User: The target is a DUF1127 domain-containing protein from Paracoccaceae: MAFAHDVQYLEHSLADRLHLLRAAFVEWNARRAVFRQVTDELSVLSDRDLADLGFSRLDIPRVAREAAAAV

The starting nanobody, numbered sequentially along its chain, is: QVKLEESGGGSVQAGGSLRLSCAASGHISIVYSMGWFRQVPGKEREGVARIAPIIGRTWYADSVRDRFTISQDNAKNTVYLQMNSLKLEDTAIYYCTLSKGLLIKRTGPSDVWGQGTQVTVSS

Predicted starting complex, target first:
Amino acid sequence: MAFAHDVQYLEHSLADRLHLLRAAFVEWNARRAVFRQVTDELSVLSDRDLADLGFSRLDIPRVAREAAAAV
Amino acid sequence: QVKLEESGGGSVQAGGSLRLSCAASGHISIVYSMGWFRQVPGKEREGVARIAPIIGRTWYADSVRDRFTISQDNAKNTVYLQMNSLKLEDTAIYYCTLSKGLLIKRTGPSDVWGQGTQVTVSS
Repeated sequence: MAFAHDVQYLEHSLADRLHLLRAAFVEWNARRAVFRQVTDELSVLSDRDLADLGFSRLDIPRVAREAAAAV
Repeated sequence: QVKLEESGGGSVQAGGSLRLSCAASGHISIVYSMGWFRQVPGKEREGVARIAPIIGRTWYADSVRDRFTISQDNAKNTVYLQMNSLKLEDTAIYYCTLSKGLLIKRTGPSDVWGQGTQVTVSS
């Protein structure tokens, strides 16, 4: 019976670790998707449209990183 | 499938204030912009104010800058336009719009439009 109790404890610990890894992957994938989507949407804008937003085409990677980090 | 519910229009004397609201429902991408265009009968639509939450940017037409403020609630599904110091030339139909991209001054064919809200400013 002591062995079965130890196995249940290990199963809970492994489940907790797998949950953390799954949550980290989901979060990473969501941020990556936002980075790509913001980059794509800003890249199709004209230089004038970008200036209306308050930045230049050179700023696109920074703006996309900031948007992804806020997710 | 996105639907926009507008409210808050009406009549007010010059110098007064109104607050428009626009609640979006349905499936909304995380990259979008929302805001208002307005139209005076016989004239072209003009952009009034927009917010693009994912990039943290707002934009205002020069004619309303410092008088109008666009904001969104914490749930990010409702935007508000606070209109202060209203003038006769602000009289128009105000349309809430939602764009899937980040265009601010122009409309696209896939934009979602509200029904329009009359704002009338009298002297």

Where does it sit?

Expert: On a largely helical surface, where hydrophobic target residues such as V34, V38, L42 and L53 lie beside acidic E41, D49 and D52. All three CDR loops take part. The structures and binding effects here are computed, not measured, and may be mistaken.

User: Would the binder bind better or worse after L103Y in CDR3?

Expert: Better, by prediction, so this becomes the reference. Leucine grazes target L45 and D49, while tyrosine has no steady partner. The benefit may be indirect: binder L102 gains a backbone hydrogen bond to target E41, and binder K105 a salt bridge to target D49.

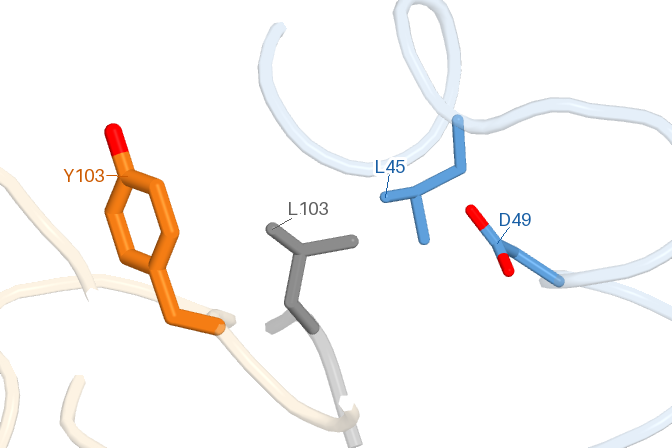
L103Y near target L45 and D49, with the old side chain gray, the new one orange and target residues blue. These views use one predicted model apiece and draw its polar contacts as dashes; a bond that most other predictions lack is treated as absent in the text.

User: If a V31A variant, changed in CDR1, were built, would it beat the reference?

Expert: Probably not; it should fall far short. Valine rests against target V34 and Q37, but alanine reaches only Q37, apparently too small to cover the hydrophobic spot.

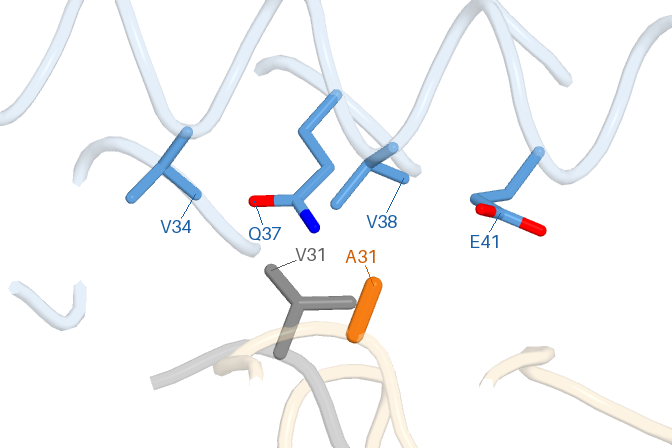
V31A near target V34, Q37, V38 and E41.

User: Would you keep or drop a variant with V31Q, I55L and G101A, one change per CDR?

Expert: Drop it; predicted binding suffers badly. In the reference, V31 meets target V34 and Q37, I55 meets V63, and G101 skims Q37 and E41. The variant cannot be placed reliably, and no single change can be blamed.

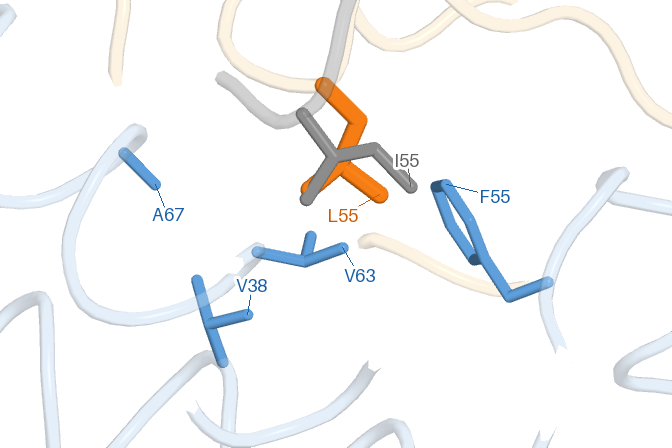
I55L near target V38, F55, V63 and A67.

User: Does V31Q alone bring stronger binding?

Expert: No, predicted binding weakens. Glutamine keeps target V34 but loses Q37, and binder W59 leaves target D52. A longer, polar side chain seems to fit less well than compact valine.

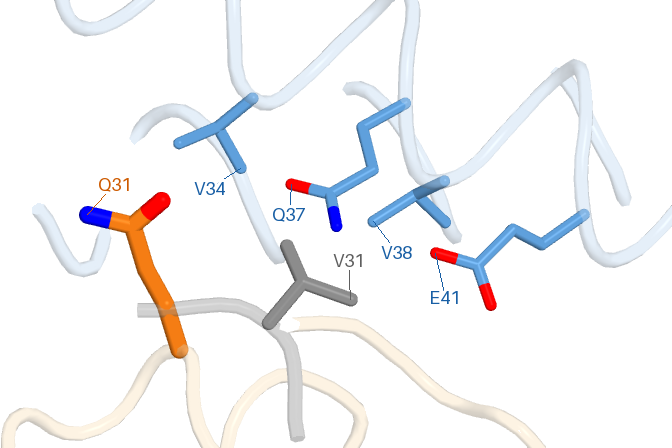
V31Q near target V34, Q37, V38 and E41.

User: Is binding better or worse after L102F in CDR3?

Expert: Better, as modelled, and the reference now includes it. Phenylalanine lies against target V38, E41 and L42, as leucine does, but gives up the backbone hydrogen bond to E41. Its broad ring probably fills this patch more fully. Binder I54 and I55 also regain target V38 and L53, respectively.

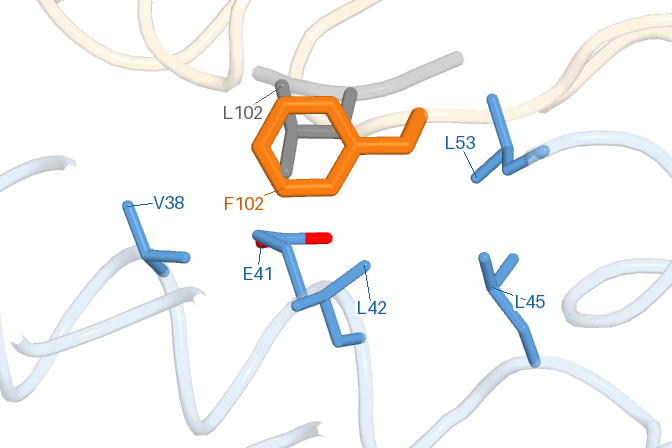
L102F near target V38, E41, L42, L45 and L53.

User: Would V31Q, built on this reference, beat it?

Expert: Probably not; it is expected to fall far short. Valine here touches target Q37 and E41, whereas glutamine leaves the binder without a dependable placement, again suggesting a poor fit.

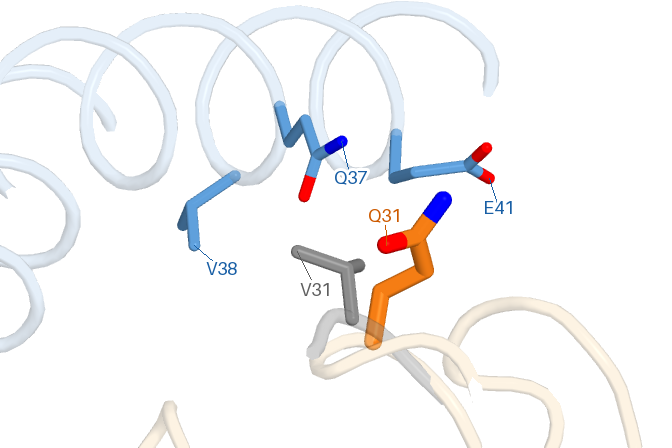
V31Q near target Q37, V38 and E41.

User: Keep or drop I30L in CDR1 together with F102L and Y103L?

Expert: Drop it; computed binding suffers. Binder L30 reaches target V71, but L102 lacks the ring's contact with target V38, and L103 only brushes target L45, which tyrosine now leans on. Undoing both aromatic changes plausibly costs more than position 30 adds.

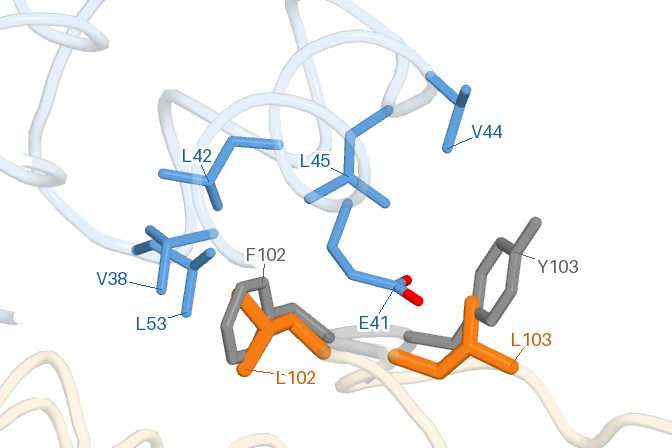
F102L and Y103L near target V38, E41, L42, V44, L45 and L53.

User: Does G101E in CDR3 strengthen binding?

Expert: No, predicted binding weakens sharply. Glycine hardly meets target E41; glutamate makes a backbone hydrogen bond to target Q37, but the binder shifts, and its I54 and I55 lose target V38 and L53. The loop as it stands may not accommodate the change without disturbing that packing.

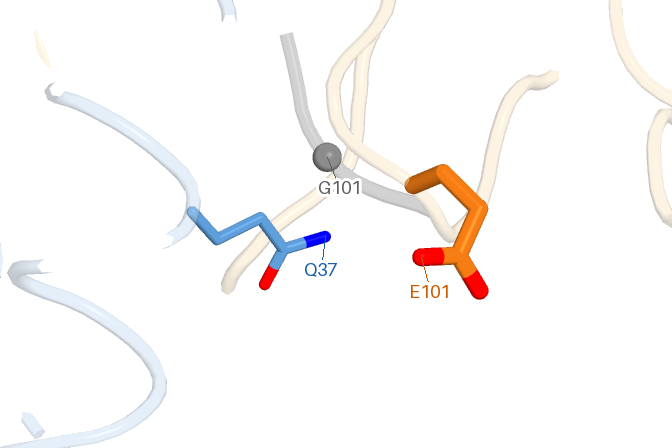
G101E near target Q37, with the old binder laid onto the new pose.

User: Better or worse after F102L with Y103F?

Expert: Worse, the predictions say. Binder L102 retains target V38, E41 and L42, but F103 loses tyrosine's hold on target L45, and binder I54 leaves target V34 and V38. The missing ring at 102, the missing hydroxyl at 103, or both could matter.

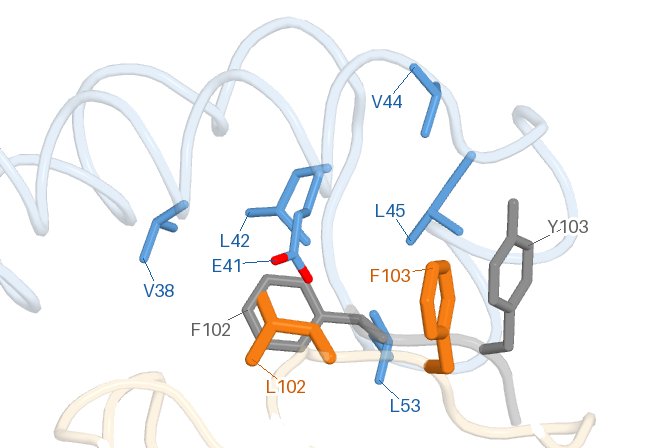
F102L and Y103F near target V38, E41, L42, V44, L45 and L53.

User: Would a CDR3 variant with G101D, F102V and R106S outdo the reference?

Expert: Probably not; it should trail far behind. No trustworthy arrangement emerges. The changes put an acid near target E41, shrink the side chain covering target V38 and L42, and remove arginine's salt bridge to target D49. Any of these could contribute.

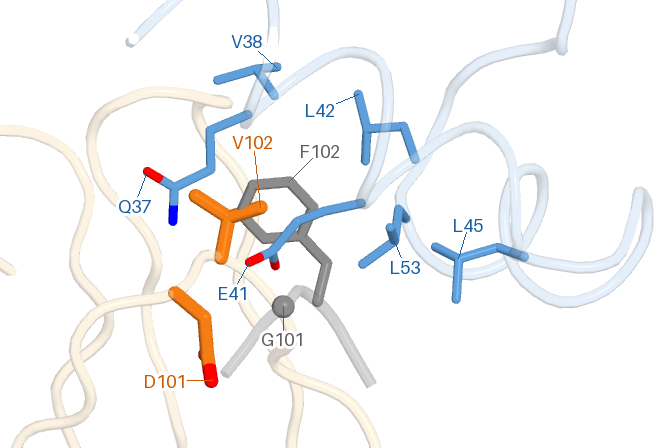
F102V and G101D near target Q37, V38, E41, L42, L45 and L53.

User: Would you keep A52I in CDR2 with I104P in CDR3?

Expert: Keep it as the new reference; predicted binding improves. Alanine has no lasting contact, while isoleucine reaches target L53. At binder position 104, proline trades target D52 and L53 for D49. Added hydrophobic contact and a stiffer loop might both help, but their effects cannot be separated.

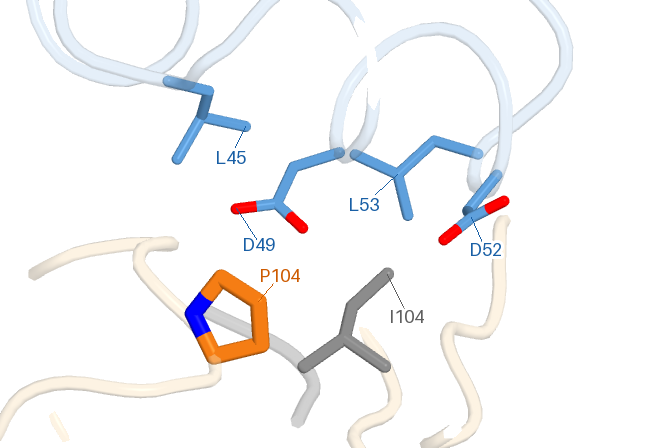
I104P near target L45, D49, D52 and L53.

User: Does I54L in CDR2 with F102I give stronger binding?

Expert: No, modelled binding weakens. Binder L54 keeps target A67 but loses V34 and V38. Binder I102 also loses target V38, though it gains a backbone hydrogen bond to E41. Uncovering V38 is a likely cost, showing that similar hydrophobic side chains need not be interchangeable.

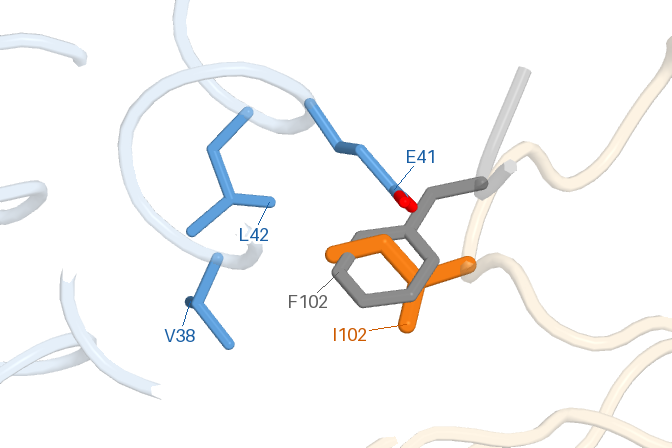
F102I near target V38, E41 and L42.

User: Better or worse after I30W, F102Y and P104V?

Expert: Much worse, by prediction. Binder W30 finds no stable partner, and V104 touches target D52 instead of D49. Binder Y102 hydrogen-bonds to target E41 and reaches L45, but loses V38. The binder shifts, pulling its V31 off target V34 and V38, which may outweigh the new bond.

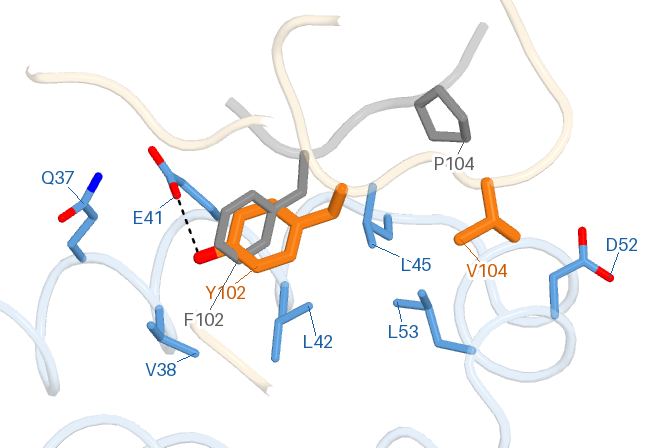
F102Y and P104V near target Q37, V38, E41, L42, L45, D52 and L53.

User: Would S99G, K100N and G101E together in CDR3 beat the reference?

Expert: Most likely, yes, and all three carry forward. These positions have at most glancing contact before and after, around target Q37 and E41. However, binder P104 gains target D52 and L53, even as salt bridges to target R48 and D49 disappear. Perhaps the loop settles differently, which could explain why E101 is tolerated in this setting.

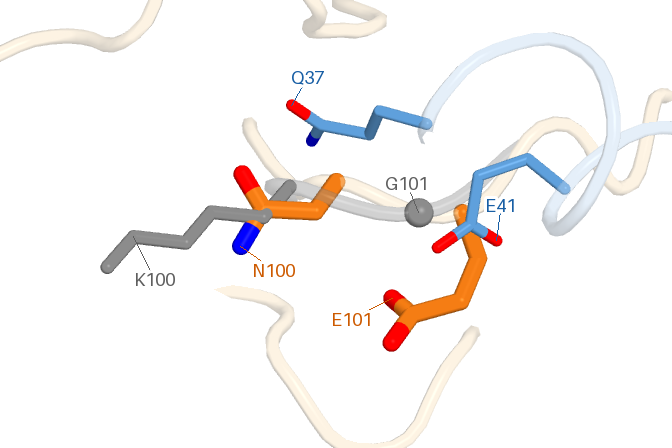
K100N and G101E near target Q37 and E41.

User: Keep or drop G99A with R106P, both in CDR3?

Expert: Drop it; expected binding suffers greatly. Neither position holds the target before or after, yet binder V31 and I54 lose target V34, and binder I52 loses target L53. Both changes restrict the backbone, so they may distort the loop.

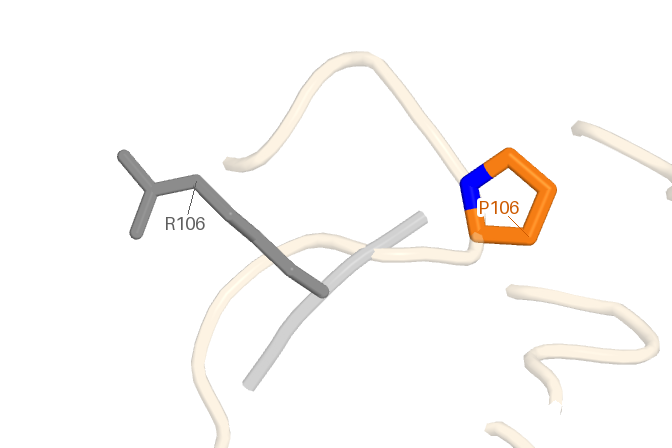
R106P, with the old binder laid onto the new pose and no target residue close enough to draw.

User: Does P104E strengthen binding?

Expert: No, predicted binding drops steeply. Proline nestles against target D49, D52 and L53, and glutamate keeps none of them. The two aspartates probably repel its negative charge.

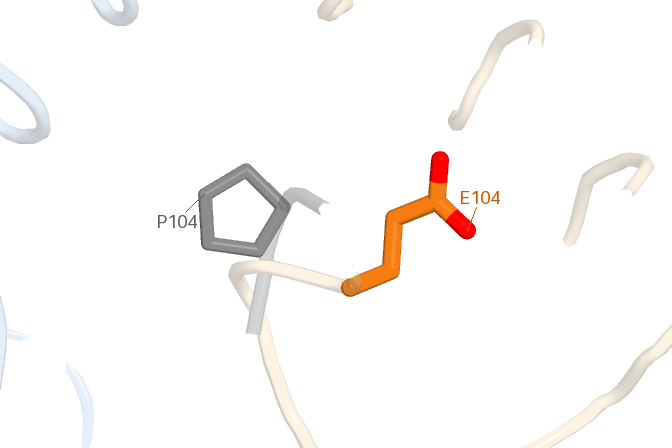
P104E, with the old binder laid onto the new pose and no target residue close enough to draw.

User: Better or worse after Y103E?

Expert: Far worse, as computed. Tyrosine rests on target L45, whereas the glutamate variant has no reliable docking position. A charge likely suits neither that leucine nor the acidic residues nearby.

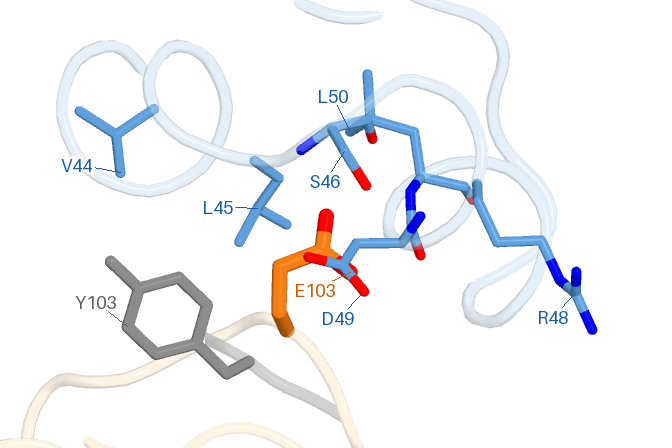
Y103E near target V44, L45, S46, R48, D49 and L50, with the variant laid onto the earlier design's pose.

User: Which design comes out best overall?

Expert: The one carrying A52I, S99G, K100N, G101E, L102F, L103Y and I104P. It is predicted to bind far better than the start, with a confidently modelled interface: QVKLEESGGGSVQAGGSLRLSCAASGHISIVYSMGWFRQVPGKEREGVARIIPIIGRTWYADSVRDRFTISQDNAKNTVYLQMNSLKLEDTAIYYCTLGNEFYPKRTGPSDVWGQGTQVTVSS

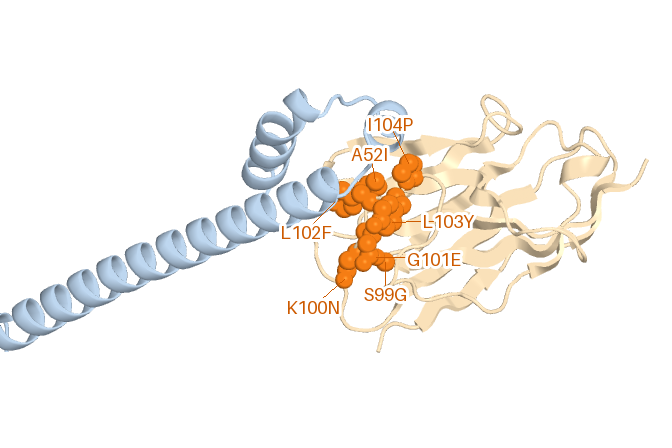
The final complex, with the target pale blue, the binder pale orange and side chains that differ from the start as orange spheres.

User: What does this target want from a binder?

Expert: The predictions favor well-fitted hydrophobic contact. Target V34 and V38 suit compact, branched side chains, supplied by binder V31 and I54. Binder F102 spreads an aromatic ring over target V38, E41, L42 and L45, with Y103 also on L45. Binder I52 and P104 cover target L53, while binder I55 meets target F55 and V63.

Around target D52, the favored design places uncharged P104 and W59 and a salt bridge from K105. Binder R57 hydrogen-bonds to the backbone of target L53.

The predictions argue against alanine or glutamine at binder position 31, glutamate at 103 or 104, and trading hydrophobic coverage for a new hydrogen bond. Binder positions 99 to 101 seem to act through loop shape, so changes there are best judged together.